Researcher: The target is a Nudix hydrolase domain-containing protein from the Patescibacteria group. Its site includes a helix bearing F8, F11 and M12, a loop with I40 and P41, and an acidic loop, D90 to D92.

Target sequence: MKFKRLPFKEFMEIYRKVPRAAVDVIVVSKKGFLLTKRAIPPFKGMWHIPGGTILFMESVKHAINRITKEELGIKLKDIKHLGVIEYLNDEDRHTVSNSYLATIRSGKLRGSEQGKEIKFFKKTPQKFISEQKRFINKYLHVIEDYLS

Starting 67-residue minibinder: NKNLKTPAMRKQFNRLMGHLDFAGVVKLGYIPDSVMRTVDEYLKEKGLSEEEREIVKEALIEEVRKH

Structure prediction before any mutation:
Amino acid sequence: MKFKRLPFKEFMEIYRKVPRAAVDVIVVSKKGFLLTKRAIPPFKGMWHIPGGTILFMESVKHAINRITKEELGIKLKDIKHLGVIEYLNDEDRHTVSNSYLATIRSGKLRGSEQGKEIKFFKKTPQKFISEQKRFINKYLHVIEDYLS
Amino acid sequence: NKNLKTPAMRKQFNRLMGHLDFAGVVKLGYIPDSVMRTVDEYLKEKGLSEEEREIVKEALIEEVRKH
Repeated sequence: MKFKRLPFKEFMEIYRKVPRAAVDVIVVSKKGFLLTKRAIPPFKGMWHIPGGTILFMESVKHAINRITKEELGIKLKDIKHLGVIEYLNDEDRHTVSNSYLATIRSGKLRGSEQGKEIKFFKKTPQKFISEQKRFINKYLHVIEDYLS
Repeated sequence: NKNLKTPAMRKQFNRLMGHLDFAGVVKLGYIPDSVMRTVDEYLKEKGLSEEEREIVKEALIEEVRKH
């Protein structure tokens, strides 16, 4: 099945009025949790959890794998749901994101054009998207214990 | 962008970049005319003047072309 994106006019009409469903993927290794640095506005130069929109009729599992391949060039294993991140800061955009832990199965880890810089962290950095920073800090012990 | 001199222009630029990214327009590397018409309608709804809207639209074009 091909997953279609909406024409922009229709996209704006819908997603200004309804929550957008998304996933965030926290890739974990012995070096910590992986963040990408945004290369485009909004929040250019800030670290963030790789993630993206679940497309219409796309399963969560398919979305996780598609986004991870696109943004990081890897395949995942040990995928575990961690929790929900809510983005309520913008009057015209509401996102509800399912956050997952995972480890690397295969592939050569790299960034993408929209987030070329990647780095593993043991602690949350200063330049980090606020909702995600709070979420990581809340679950830091769970993330640390994931590989233990 | 240095031309985004008011908070209103910067706010709408950043918000629209988010929408364009989520909708898959940034990946195209250019902004189709139909998308730009929708952008202009949105900026008008948000109360930007014609001059402000042109500045924001040019900044969007420049940013999307980079990526």

Modeller: Every structure and binding outcome here is computed, not measured.

Researcher: Binder R15, in helix 1, forms salt bridges with target D90, E91 and D92. Does R15->Q gain or lose affinity?

Modeller: Neither; predicted affinity is conserved. Glutamine only rests against target D90, so those exposed bridges may contribute little.

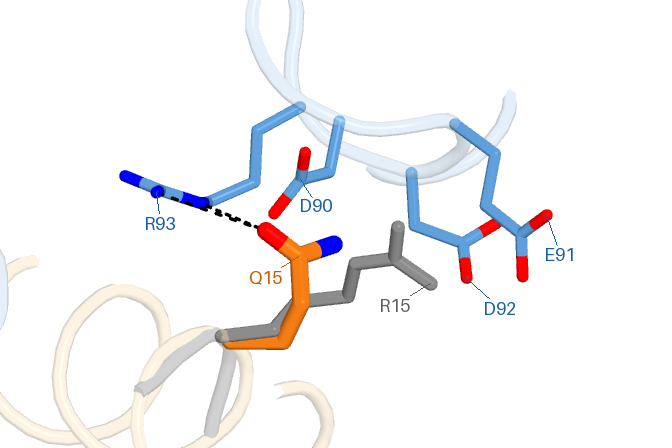
R15->Q near target D90 to R93, with the old side chain gray, the new one orange and target residues blue. These views use one predicted model apiece and draw its polar contacts as dashes; the text goes by what most predictions agree on, which may be fewer bonds.

Researcher: Would you keep R15->L/E63->I? Binder E63, in helix 3, lies against target P41.

Modeller: Either way; predicted binding doesn't shift, so the start remains the running best. L15 touches target D92, and I63 meets I40 and P41. Added nonpolar contact may offset the lost bridges, or neither may matter much.

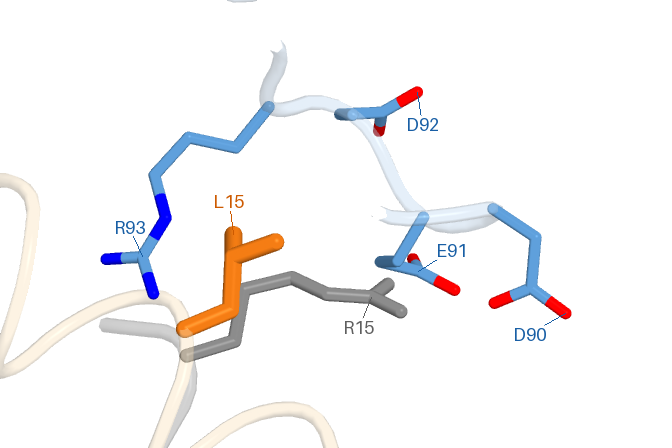
R15->L near target D90 to R93.

Researcher: Binder E45, in helix 2, pairs with target R16. Is E45->L/E63->N beneficial, detrimental or neutral?

Modeller: Neutral, as modelled. L45 only grazes target R16, while N63 still meets P41. Neither acid seems essential.

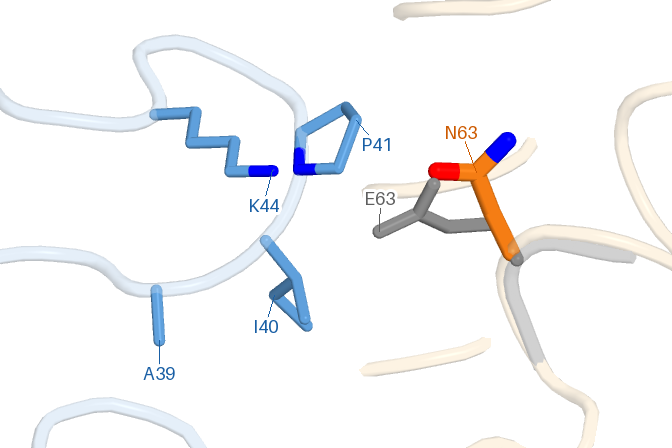
E63->N near target A39, I40, P41 and K44.

Researcher: Binder K46, also in helix 2, bridges to target E91 and D92 but sits near positive R16. Does K46->N make a better binder?

Modeller: No, they're predicted to be on par. Asparagine gives up both attraction and repulsion, which may cancel.

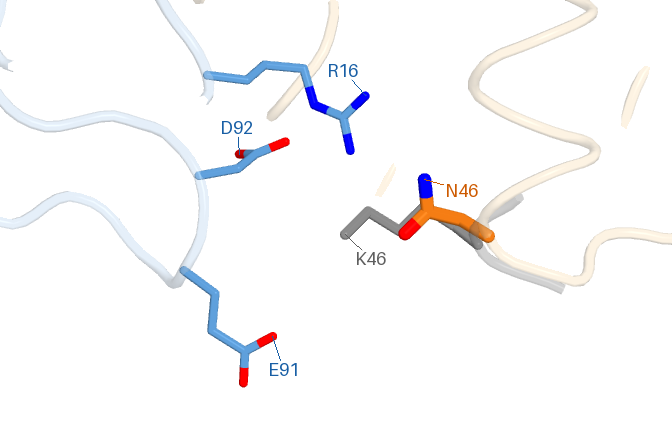
K46->N near target R16, E91 and D92.

Researcher: Binder E41, in the same helix, pairs with target K9. Is E41->Q harmful or helpful?

Modeller: Neither, by prediction. Glutamine makes no lasting contact, suggesting another dispensable salt bridge.

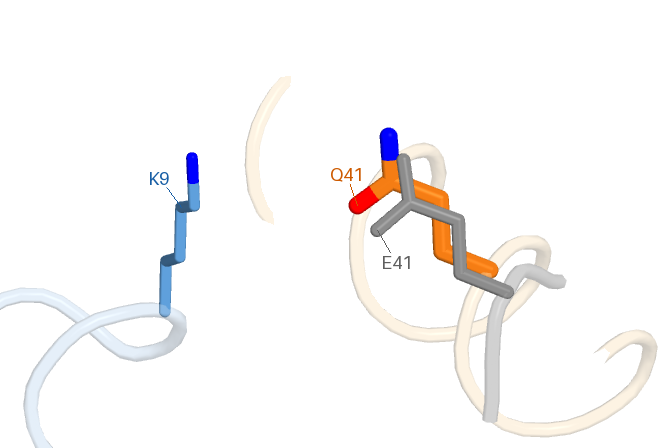
E41->Q near target K9.

Researcher: Binder M17, in helix 1, rests on target P41. What's the outcome of M17->L?

Modeller: A predicted reduction in binding. Leucine still touches P41, but binder H67 loses target A39. Flexible methionine may fit better than a branched chain, though the contacts don't settle it.

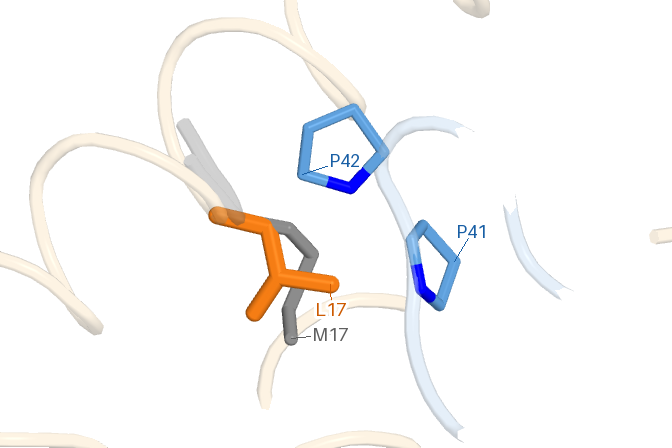
M17->L near target P41 and P42.

Researcher: Binder A23, in helix 1, nestles against target F8 and F11. Does A23->E/E45->K gain or lose affinity?

Modeller: It loses a great deal of predicted affinity, and no reliable bound structure emerges. Plausibly E23 forces charge against aromatic rings while K45 repels its position's former partner, target R16. I can't separate the two.

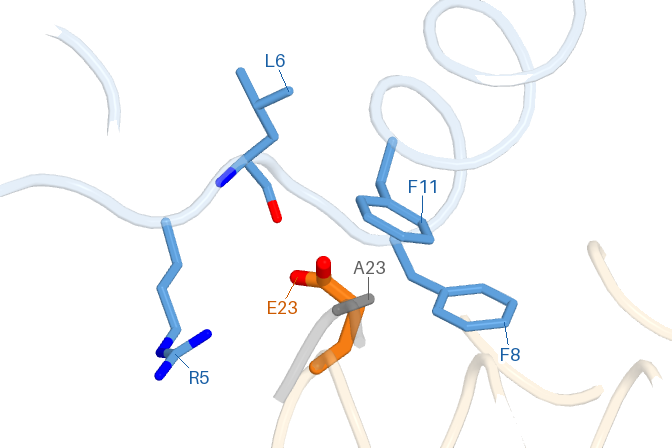
A23->E near target R5, L6, F8 and F11.

Researcher: Would you keep A23->E/V26->I? Binder V26, in a loop, just brushes target I40 and Q114.

Modeller: Drop it; predicted binding suffers. E23 lies against target F8 and F11, and I26 against I40. Both glutamate mutants fare poorly, which suggests charge is unwelcome at 23, though neither isolates it.

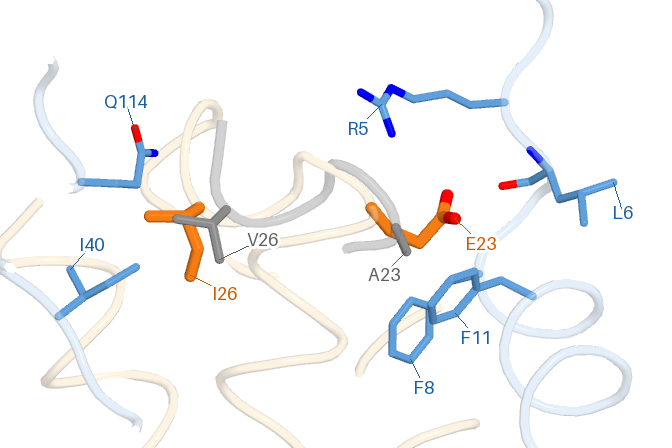
A23->E/V26->I near target F8, F11, I40 and Q114.

Researcher: Which label fits K46->R, replacing the lysine that reaches target E91 and D92?

Modeller: Neutral, in the prediction. Arginine bridges to target D92 and remains near R16, while binder R15 loses its bridges to E91 and D92. The two positive side chains may compete for the same acids.

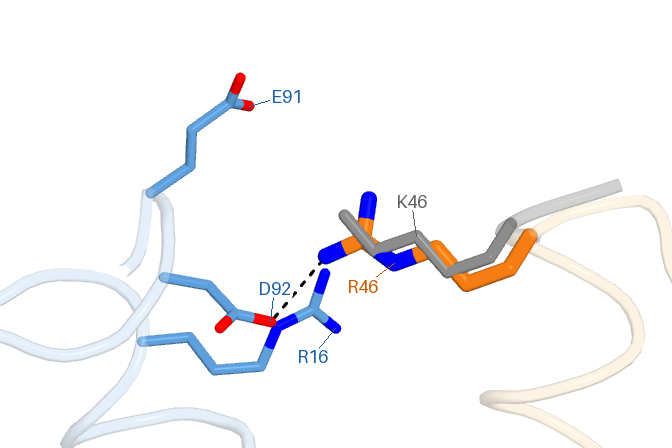
K46->R near target R16, E91 and D92.

Researcher: In helix 1, binder F13 touches target P41, and binder D21 touches I40. Does F13->I/D21->E make a better binder?

Modeller: Yes, it's the better predicted binder and becomes the running best. I13 has no stable contact, while E21 keeps target I40 and adds a salt bridge to R38. Binder M17 also gains target I40. Glutamate's extra reach is a plausible cause, but the substitutions come together.

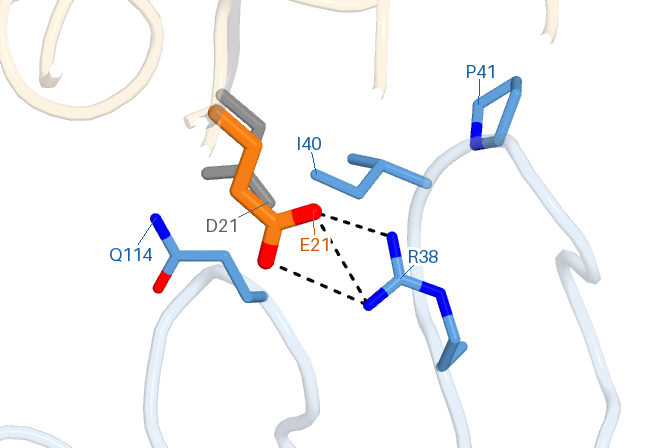
D21->E near target R38, I40, P41 and Q114.

Researcher: Binder L20, in helix 1, sits on target F8. Is L20->F/E21->K, which also replaces R38's partner, harmful or helpful?

Modeller: Harmful, the prediction says. F20 stays on target F8, while K21 leaves R38 and I40 for a bridge to E71 and a hydrogen bond to Q114. These may be poor compensation, although this mutant alone can't clear F20.

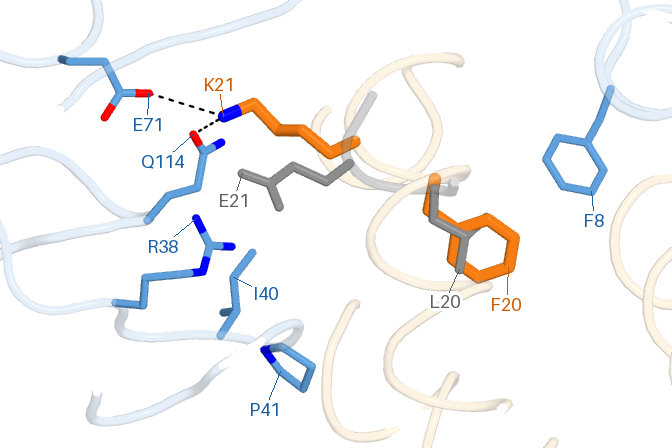
L20->F/E21->K near target F8, R38, E71 and Q114.

Researcher: What's the outcome of L20->G/K46->R? The leucine covers target F8, and the lysine now bridges to D92.

Modeller: A large predicted reduction, with no trustworthy binding arrangement. K46->R is neutral on the starting design, so suspicion falls on glycine, which removes the side chain covering F8 and can destabilize a helix.

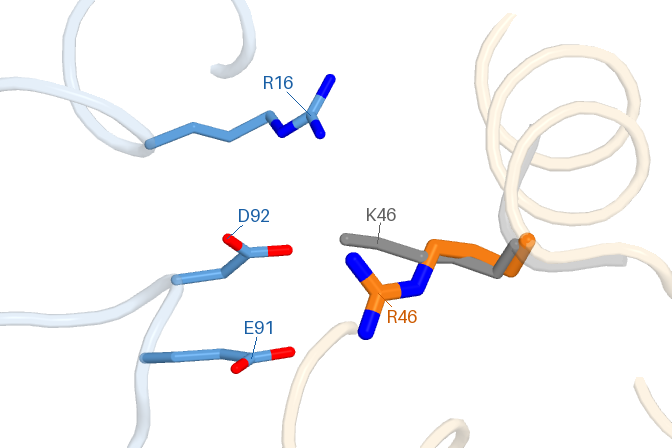
K46->R near target R16, E91 and D92, with the mutant laid onto the earlier design's pose.

Researcher: Binder V35, in helix 2, contacts target F8, as A23 does. Does A23->N/V35->A gain or lose affinity?

Modeller: Neither; computed affinity holds, and the running best stands. Both new residues touch target F8, and N23 keeps F11 and hydrogen-bonds to the L6 backbone. Position 23 can evidently take a modest, uncharged polar group, at least alongside A35.

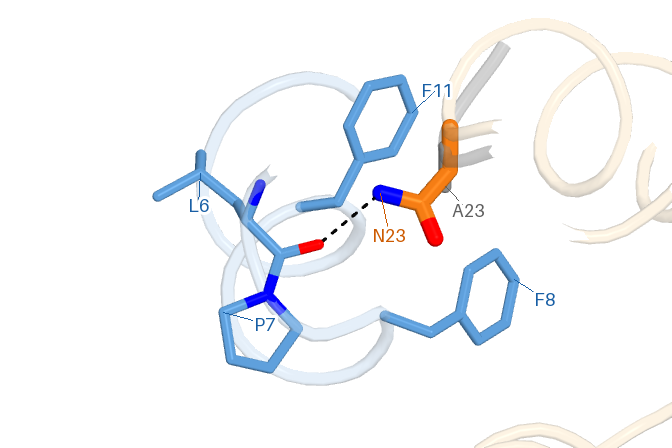
A23->N near target L6, P7, F8 and F11.

Researcher: Binder F22, in helix 1, lies against target F11 and R20. Would you keep F22->D?

Modeller: Keep it; predicted binding improves, making this the running best. Aspartate retains both contacts, forms salt bridges with target R20 and R93, and makes a backbone hydrogen bond with T53. Binder H19 also gains a hydrogen bond to target D92. A spot flanked by two arginines probably suits an acid better than a ring.

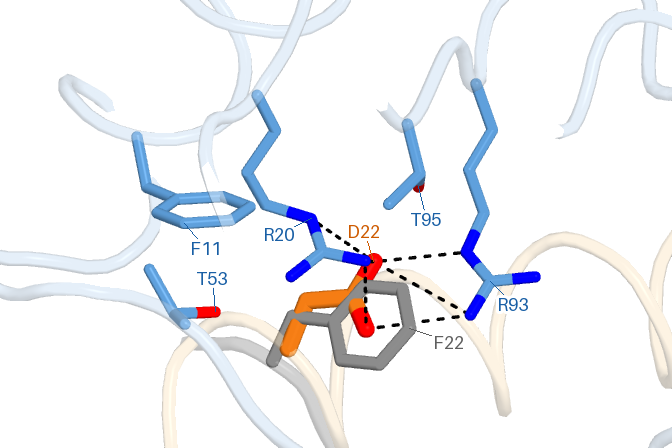
F22->D near target F11, R20, T53 and R93.

Researcher: Which label fits L20->F alone, replacing the leucine on target F8?

Modeller: Neutral, as computed, so leucine stays. Phenylalanine covers F8 too, so either large hydrophobe seems to serve. That points to E21->K as the likelier problem in their shared mutant.

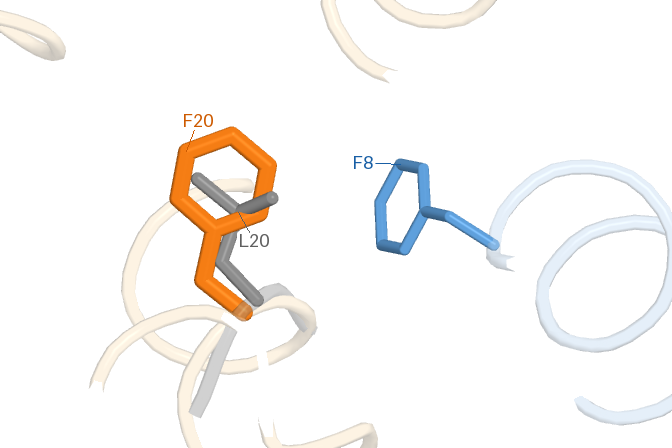
L20->F near target F8.

Researcher: Binder R15 still bridges to target D90, E91 and D92. Does R15->Y make a better binder?

Modeller: No, it's predicted to be poorer. Tyrosine hydrogen-bonds to the backbone of target E91 and D92, but the bridges go, and binder Y42 loses packing against D92. Since glutamine and leucine are tolerated on the starting design, the rigid ring may matter more than the missing charge.

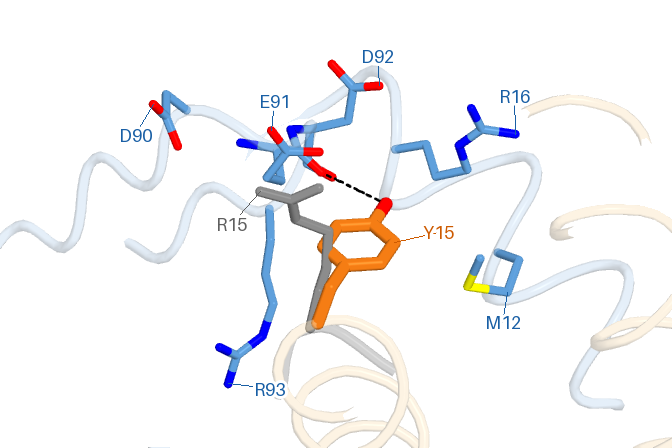
R15->Y near target M12, R16 and D90 to R93.

Researcher: Binder G24, in a loop, is only just in reach of target R5. Is R15->K/G24->D harmful or helpful?

Modeller: Neither, according to the model. K15 keeps bridges to target E91 and D92 but not D90, and D24 pairs with R5. An added salt bridge evidently doesn't guarantee a gain.

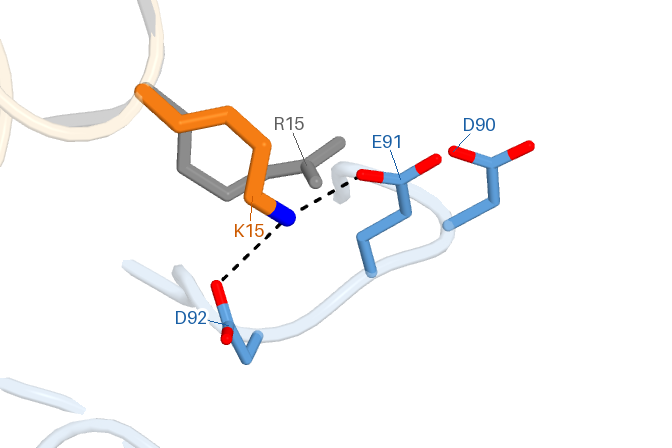
R15->K near target D90, E91 and D92.

Researcher: Which design is best overall?

Modeller: The one carrying F13->I/D21->E/F22->D. It is predicted to bind far better than the start, with a confidently modelled interface.

Final sequence: NKNLKTPAMRKQINRLMGHLEDAGVVKLGYIPDSVMRTVDEYLKEKGLSEEEREIVKEALIEEVRKH

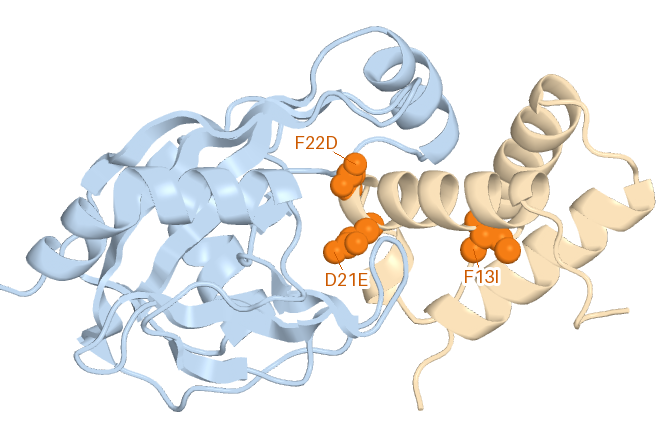
The final complex, with the target pale blue, the binder pale orange and side chains that differ from the start as orange spheres.

Researcher: What does this target want from a binder?

Modeller: The predictions favor an interface carried by helix 1, combining well-placed acids with nonpolar packing. Aspartate at binder position 22, facing target R20 and R93, has the clearest support. Glutamate at 21, reaching target R38, is favored alongside I13. Position 20 wants leucine or phenylalanine over target F8, 23 a small uncharged residue against F8 and F11, and 17 methionine by I40 and P41.

Binder positions 41, 45, 46 and 63 tolerate uncharged replacements, and 15 accepts several nonaromatic side chains. The predictions argue against leucine at 17 and tyrosine at 15. On evidence from paired substitutions, they also disfavor glycine at 20, lysine at 21, glutamate at 23 and possibly lysine at 45.